# Designing a minibinder against a helicase

Target helicase: MEHLAIDFKPHSYQKYAIDKVIDNEKYGLFLDMGLGKTVSTLTAFSELQLLDTKKMLVIAPKQVAKDTWVDEVDKWNHLNHLKVSLILGTPKERNDALNTEADIYVTNKENTKWLCDQYKKEWPFDMVVIDELSTFKSPKSQRFKSIKKKLPLINRFIGLTGTPSPNSLQDLWAQVYLIDRGERLESSFSRYRERYFKPTHQVSEHVFNWELRDGSEEKIYERIEDICLSMKAKDYLDMPDRVDTKQTVVLSEKERKVYEELEKTIF

Starting binder: SVADIIAFFEARYGLRIDPRALDRIAELFDRGRWEEVAAELLAAFRRGLRERHRGLSDDEVEELARDAARRALRLLERLARR

The two are predicted to dock like this:
Amino acid sequence: MEHLAIDFKPHSYQKYAIDKVIDNEKYGLFLDMGLGKTVSTLTAFSELQLLDTKKMLVIAPKQVAKDTWVDEVDKWNHLNHLKVSLILGTPKERNDALNTEADIYVTNKENTKWLCDQYKKEWPFDMVVIDELSTFKSPKSQRFKSIKKKLPLINRFIGLTGTPSPNSLQDLWAQVYLIDRGERLESSFSRYRERYFKPTHQVSEHVFNWELRDGSEEKIYERIEDICLSMKAKDYLDMPDRVDTKQTVVLSEKERKVYEELEKTIF
Amino acid sequence: SVADIIAFFEARYGLRIDPRALDRIAELFDRGRWEEVAAELLAAFRRGLRERHRGLSDDEVEELARDAARRALRLLERLARR
Repeated sequence: MEHLAIDFKPHSYQKYAIDKVIDNEKYGLFLDMGLGKTVSTLTAFSELQLLDTKKMLVIAPKQVAKDTWVDEVDKWNHLNHLKVSLILGTPKERNDALNTEADIYVTNKENTKWLCDQYKKEWPFDMVVIDELSTFKSPKSQRFKSIKKKLPLINRFIGLTGTPSPNSLQDLWAQVYLIDRGERLESSFSRYRERYFKPTHQVSEHVFNWELRDGSEEKIYERIEDICLSMKAKDYLDMPDRVDTKQTVVLSEKERKVYEELEKTIF
Repeated sequence: SVADIIAFFEARYGLRIDPRALDRIAELFDRGRWEEVAAELLAAFRRGLRERHRGLSDDEVEELARDAARRALRLLERLARR
């Protein structure tokens, strides 16, 4: 059997993302596709395992659960020692997977309620990652309600998405709620919508459409900026030093500048 | 442990630090001497990178040593709060 693992050479923005996941117990990586959300999260986890973050749960779309997370662990020399258990299939297969000793437990979003129902007051996962957090945008869905009930037991929560507002900023409330339990965008969706939006068509007591109030977009982003990282691929694809060698330690000029900004308080 | 954290970064950056430097870092950590822990980490990683990665410029060694020291220090601080 051939080993195809390679050395990880993070871009400066990936180093920044890794640092944010380590430093912030509840955080959102709102990074475009291709910016390395998965490897950054896994790298942060591998460092946190030196302390007390031993087990990570990943909830992802089914194809991402089966392919991306397993492949990413196997791809990288610094990660391929981690053991993955796939909580997929029949209830018996899922229970067998839960009982298997591993570092990372991966399941799909459709199993969210089932998984949460396996645990009453005990919760064995030190870190929870929801890959494609926007699939939890509906506050009335069973998957949102199930995770919401477990939030008091979840010590570390990381949400990953490149599309946090796929239809409107109304989609943002549930996702942010899972990160901060209502601190930034109100304790309920109804209050969030009343505060930041106005009805545009209403018949009697029924509102058919909502629009942002003037200034709300800026205020919403300002209120959540301390709990999420938002980056577009366009902003970082112009970096000149993409190095595909075995060296794990080479930095570009732009990565150096971001890095110096991060170090201002240590030395 | 302090040794486990430092060994992790030794492996990550492909370097080794002097066992005497590790002992000094562990002693300073136990005493809560954080500025000295940071200085010793930086010096140890700088030297380890120079010895094991002879093709790196002085600027590259300094940046990587500061990266390794910063990340190790972050984990050490979290370890101390437990």

All structures and binding effects here are computed, and would need experiments to confirm them.

## 1. Phe8 to Gln, Glu63 to Arg

In the binder, Phe8 on helix 1 rests against target Ser46, Glu47 and Leu50, while Glu63 on helix 4 has no steady partner. What happens when both change?

Result: Predicted binding is weaker, and the starting design remains the incumbent. The variant has no reliable docked position; losing the aromatic ring may contribute.

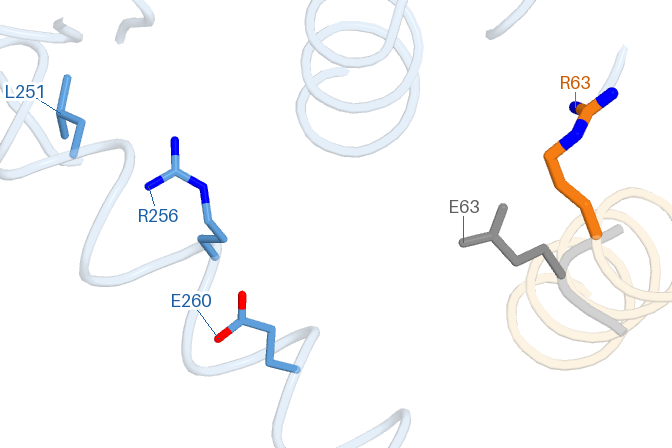
Glu63 to Arg with target Leu251, Arg256 and Glu260, showing the old side chain in gray, the new in orange and target residues in blue. Dashes in these pictures mark polar contacts in a single prediction; the text goes by what most predictions agree on, which may be fewer bonds.

## 2. Ala69 to Met, Arg74 to Asn

On binder helix 4, Ala69 grazes target Phe267, and Arg74 forms salt bridges with target Asp19 and Asp23. How do these replacements fare?

Result: The pair is a predicted loss. No dependable pose emerges, perhaps because short, neutral asparagine cannot replace those salt bridges.

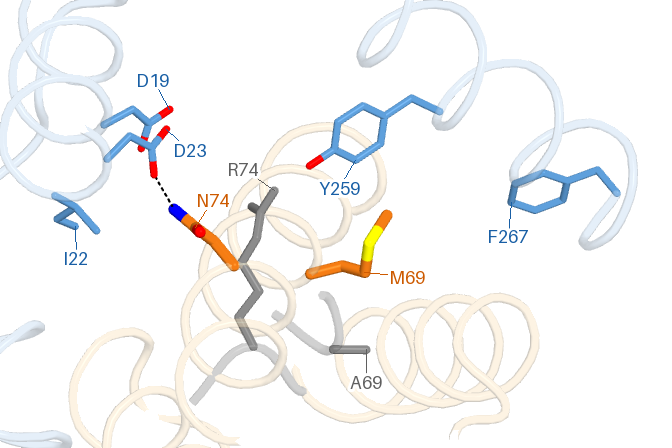
Arg74 to Asn and Ala69 to Met, with target Asp19, Asp23 and Phe267.

## 3. Asp59 to Ala, Arg70 to His

Binder Asp59 has no lasting target contact, while Arg70 pairs with target Asp19 and leans on Ile266. What do smaller side chains do here?

Result: The variant outperforms the incumbent in silico and replaces it. The binder shifts, His70 hydrogen-bonds to target Asp19, and binder Arg74 stops packing against target Asp23. Histidine may suit the shifted fit, though Ala59, still without a partner, could also contribute.

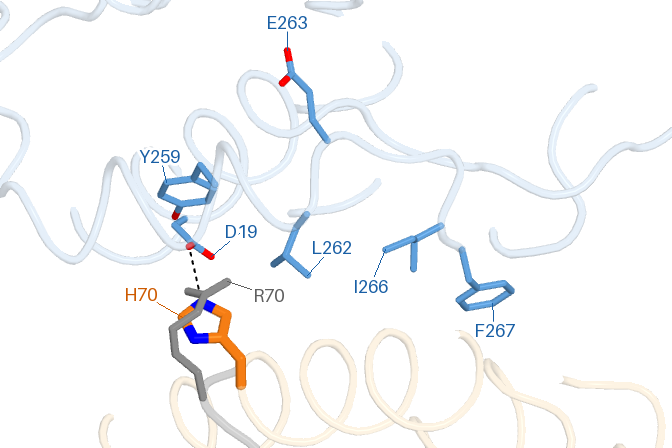
Arg70 to His, with target Asp19, Leu262 and Ile266.

## 4. Ala38 to Gly, Leu64 to Asp, Leu73 to Tyr

In the incumbent, neither Ala38 on helix 3 nor Leu64 and Leu73 on helix 4 steadily touch the target. Does changing them matter?

Result: This is a predicted gain, and all three mutations carry forward. Asp64 forms a salt bridge with target Lys9, Tyr73 meets target Ile266, and Gly38 brushes target Phe267. Binder Arg71 gains contact with target Ile18, while binder Arg12 loses its hydrogen bond to target Ser46. The added charge pairing and hydrophobic contact plausibly outweigh that loss.

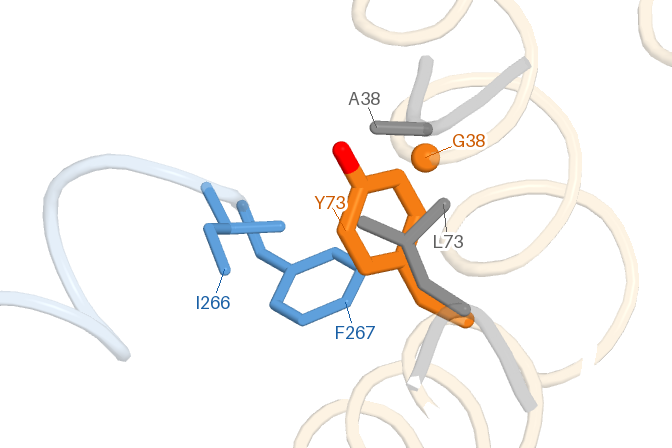
Leu73 to Tyr and Ala38 to Gly, with target Ile266 and Phe267.

## 5. Asp67 to Tyr, Arg78 to Leu

Binder Asp67 only skims target Lys15. Binder Arg78 touches target Ile22 and Leu51 and pairs with Asp23, but lies near the like-charged Arg156. What if both become neutral?

Result: Predicted binding is stronger, making this the incumbent. Tyr67 lies against target Pro10 and Lys15, and Leu78 retains target Leu51. Binder Arg82 also reaches that leucine, while binder Arg71 leaves target Ile18. Added packing and relief from repulsion may repay the lost salt bridge.

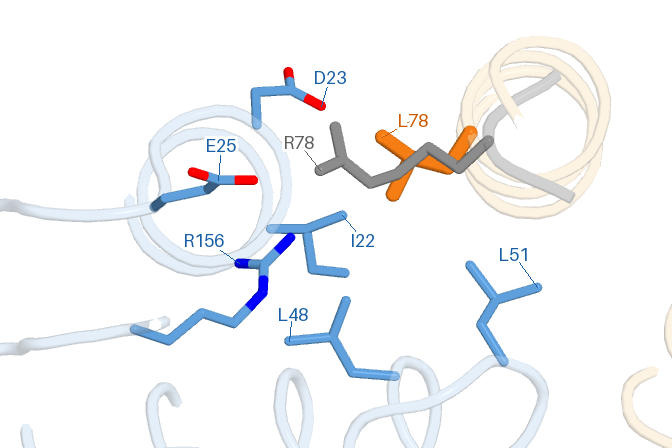
Arg78 to Leu, with target Ile22, Asp23, Leu51 and Arg156.

## 6. Ala39 to Met, Tyr67 to Asp

Ala39 on binder helix 3 has no steady partner, while Tyr67 covers target Pro10 and Lys15. How does this combination compare?

Result: It is predicted to be harmful. The pose moves, Met39 finds no partner, and Asp67 keeps target Lys15 but loses Pro10. Binder Arg71 regains target Ile18, which apparently cannot make up for the missing ring.

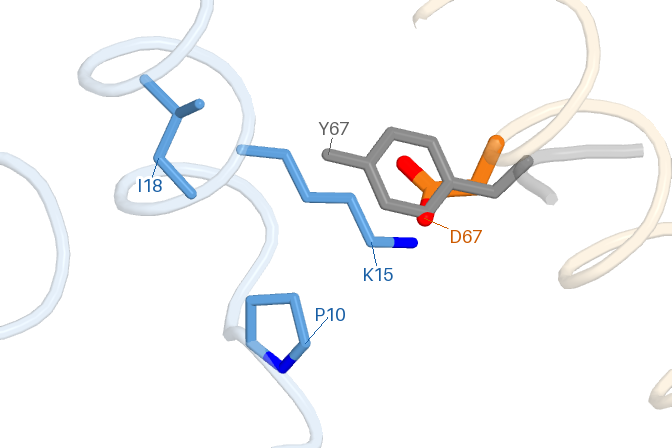
Tyr67 to Asp, with target Pro10, Lys15 and Ile18.

## 7. Phe8 to His, Ala39 to Asp

Binder Phe8 contacts target Ser46, Glu47 and Leu50, and Ala39 has no regular contact. What comes of making both more polar?

Result: The pair is predicted to be helpful and joins the incumbent. His8 keeps target Glu47 and Leu50 but drops Ser46, and Asp39 gains no partner. These contacts do not explain the improvement, though histidine does preserve the ring that glutamine lacked.

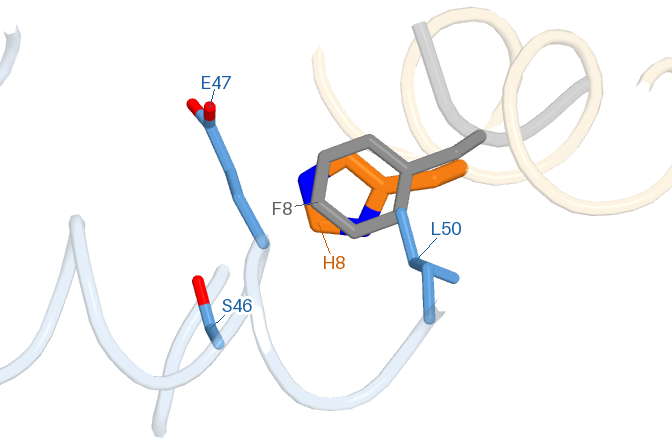
Phe8 to His, with target Ser46, Glu47 and Leu50.

## 8. Ile5 to Leu, Arg71 to Gln

Ile5 on binder helix 1 touches target Leu50, and Arg71 on helix 4 bridges target Asp19 and Glu47. What follows from changing the shape of one and the charge of the other?

Result: The predicted loss is large, with no trustworthy pose. Removing a charge shared between two acids is a likely cause, although Leu5 may also matter.

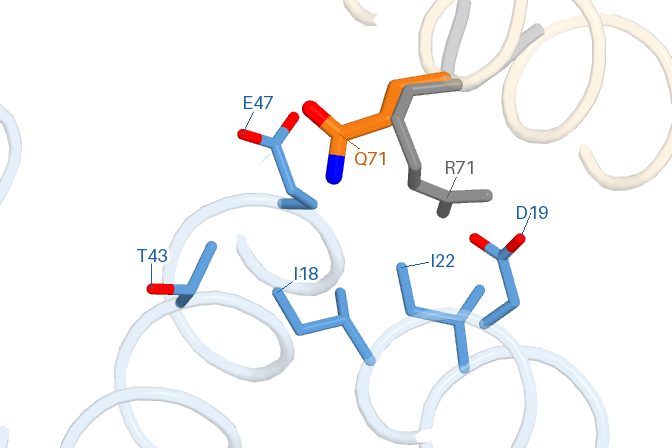
Arg71 to Gln, with target Asp19 and Glu47.

## 9. Ala44 to Glu, Tyr67 to Asp

Ala44 on binder helix 3 makes no consistent contact, while Tyr67 sits against target Pro10 and Lys15. How do two acids perform?

Result: Predicted binding is much weaker. Glu44 finds no partner, and Asp67 again loses target Pro10 as the pose shifts and binder Arg71 meets target Ile18. The repeat suggests that the tyrosine's packing matters.

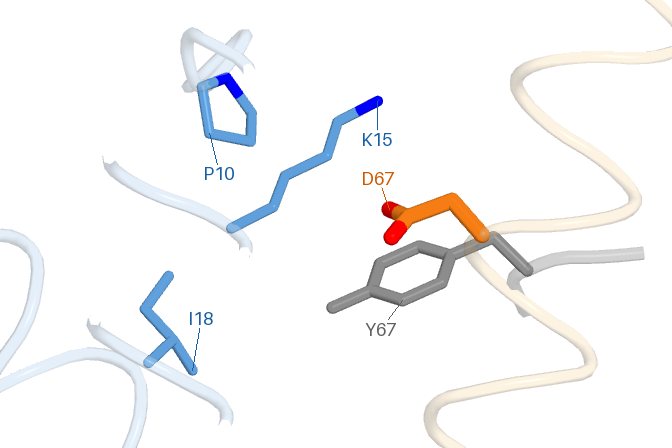
Tyr67 to Asp, with target Pro10, Lys15 and Ile18.

## 10. Arg74 to Lys, Arg82 to Tyr

Binder Arg74 pairs with target Asp23, and the terminal Arg82 now pairs with target Asp52. What is the effect of replacing both arginines?

Result: The variant underperforms in silico. In a shifted pose, Lys74 keeps its salt bridge, while Tyr82 touches target Leu51 and hydrogen-bonds to Asp52. That neutral bond may be a poor substitute for a charge pair.

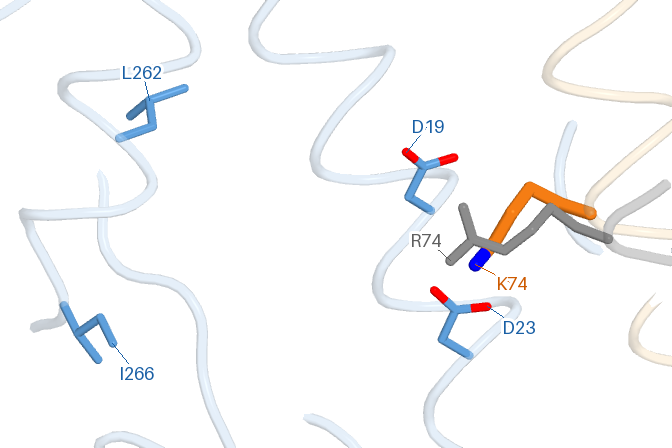
Arg74 to Lys, with target Asp19 and Asp23.

## 11. Ile5 to Tyr, Glu63 to Ile

Binder Ile5 rests on target Leu50, and Glu63 now forms salt bridges with target Lys9 and Lys15. How are these mutations received?

Result: They are predicted to be very harmful, leaving the binder's placement uncertain. Isoleucine cannot pair with the lysines, and tyrosine may be too bulky at position 5.

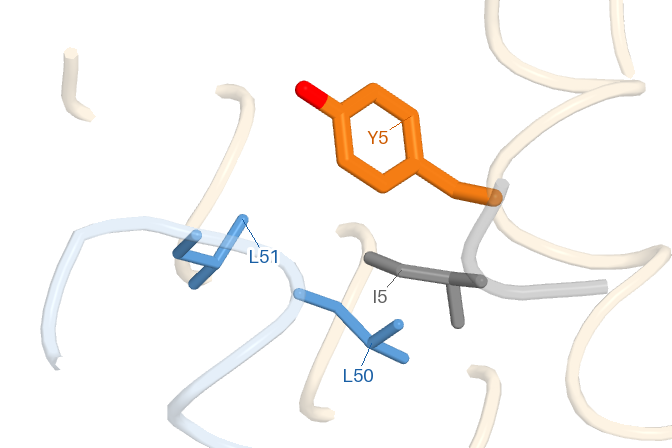
Ile5 to Tyr, with target Leu50 and Leu51.

## 12. Arg71 to Gln, Leu78 to Ile

Binder Arg71 links target Asp19 and Glu47, while Leu78 touches target Leu51. What do glutamine and isoleucine bring?

Result: They bring a large predicted loss. Ile78 keeps its contact, but Gln71 only touches and hydrogen-bonds to target Glu47. The missing salt bridges are the likelier cause, consistent with variant 8.

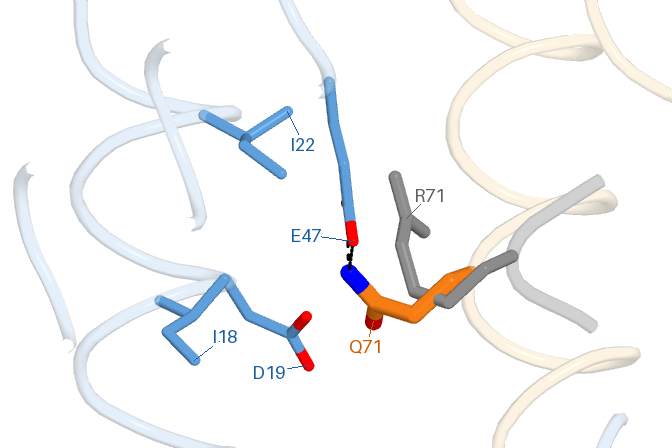
Arg71 to Gln, with target Asp19 and Glu47.

## 13. Arg66 to Phe, Leu78 to Tyr

On binder helix 4, Arg66 lies against target Phe267 and Leu78 against target Leu51. What happens with rings at both positions?

Result: The variant underperforms badly in silico. Phe66 moves to target Leu251, and Tyr78 keeps target Leu51 while hydrogen-bonding to Glu25 and Arg156. Binder His70 gains a hydrogen bond to target Glu255, but binder Phe9 leaves target Glu47. The new contacts seem to come at the cost of a less favorable pose.

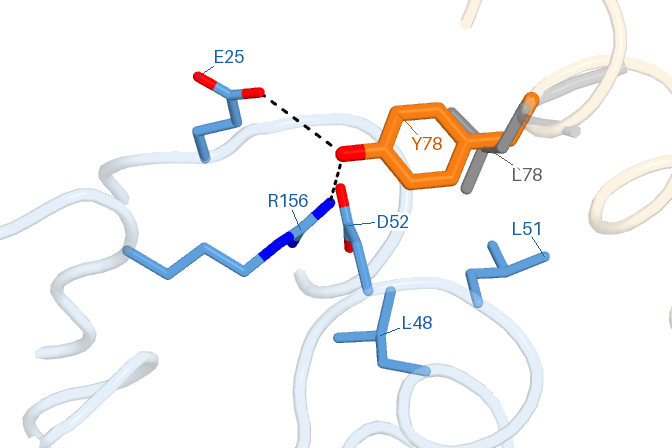
Leu78 to Tyr, with target Glu25, Leu51 and Arg156, and the old binder overlaid on the new pose.

## 14. Phe9 to Leu, Arg66 to Ala

Phe9 on binder helix 1 contacts target Glu47, and Arg66 contacts target Phe267. What does shrinking both do?

Result: Predicted binding is far weaker. Neither replacement holds a target contact, probably for lack of reach. The binder shifts, and its Arg82 gains a hydrogen bond to the backbone of target Leu51.

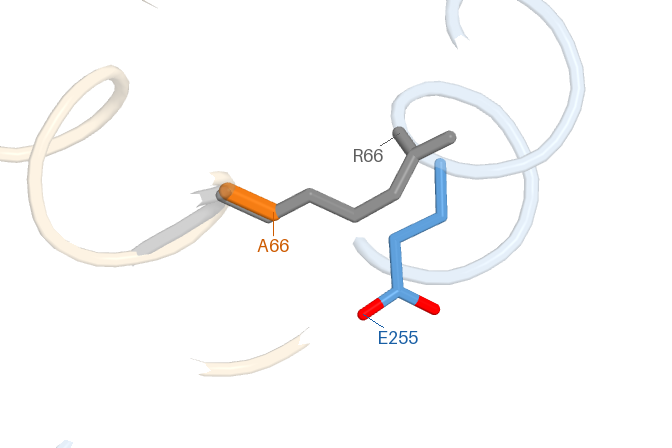
Arg66 to Ala, with target Glu255, and the old binder overlaid on the new pose.

## 15. Phe9 to Tyr, Tyr67 to Asp, His70 to Asp

Binder Phe9 touches target Glu47, and Tyr67 touches target Pro10 and Lys15. Binder His70 hydrogen-bonds to target Asp19 and nestles against Leu262 and Ile266. How does the triple variant fare?

Result: It shows a steep predicted loss and no convincing pose. Asp70 could repel target Asp19, adding to the likely cost of removing Tyr67.

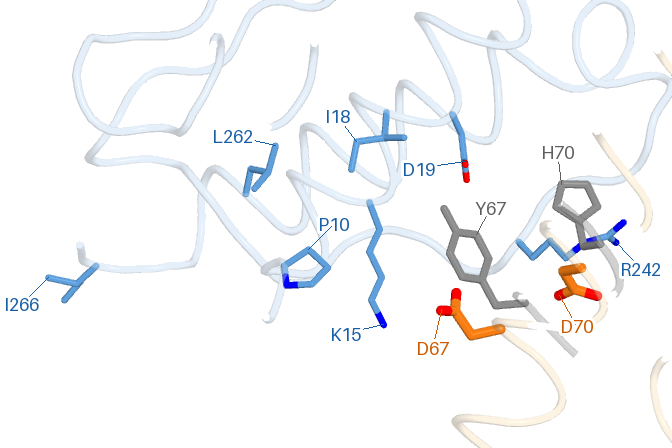
His70 to Asp and Tyr67 to Asp, with target Pro10, Lys15, Asp19, Leu262 and Ile266.

## 16. Arg66 to Val, Leu75 to Tyr

Binder Arg66 leans on target Phe267, and Leu75 on target Glu47. What if the first shrinks and the second grows?

Result: The combination is predicted to be strongly harmful, and no pose can be trusted. Valine may fall short of its partner, while tyrosine may crowd the interface.

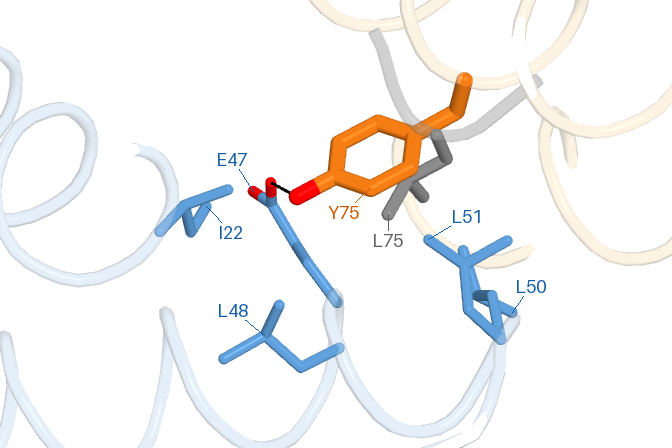
Leu75 to Tyr, with target Ile22, Glu47 and Leu50.

## What does this target want from a binder?

Variant 7 is the best overall, combining the mutations of variants 3, 4, 5 and 7. Its modelled interface is confident, and its predicted binding is much stronger than the starting design's.

Final binder: SVADIIAHFEARYGLRIDPRALDRIAELFDRGRWEEVGDELLAAFRRGLRERHRGLSDAEVEEDARYAAHRAYRLLELLARR

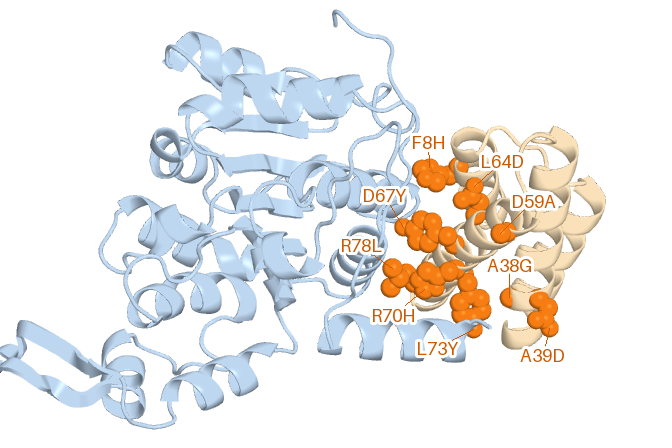
The final complex, with the target pale blue, the binder pale orange and side chains that differ from the start as orange spheres.

Every variant combines mutations, so individual preferences are inferences. Along binder helix 4, the predictions favor matching the target's charges: Glu63 and Asp64 face its lysines, Arg71 spans its Asp19 and Glu47, and Arg74 meets its Asp23. Terminal binder Arg82 pairs with target Asp52.

They also favor well-fitted packing from that helix: long Arg66 on target Phe267, aromatic Tyr67 on target Pro10 and Lys15, and compact His70 between target Asp19, Leu262 and Ile266. Binder leucines 75, 78 and 79 cover target Glu47 and Leu51. From helix 1, Ile5, the rings of His8 and Phe9, and Arg12 hold the target's Glu47 and Leu50 patch.

The predictions argue against removing salt-bridging charges, placing acids at binder positions 67 or 70, replacing Arg66, or putting bulky tyrosine at 5, 75 or 78.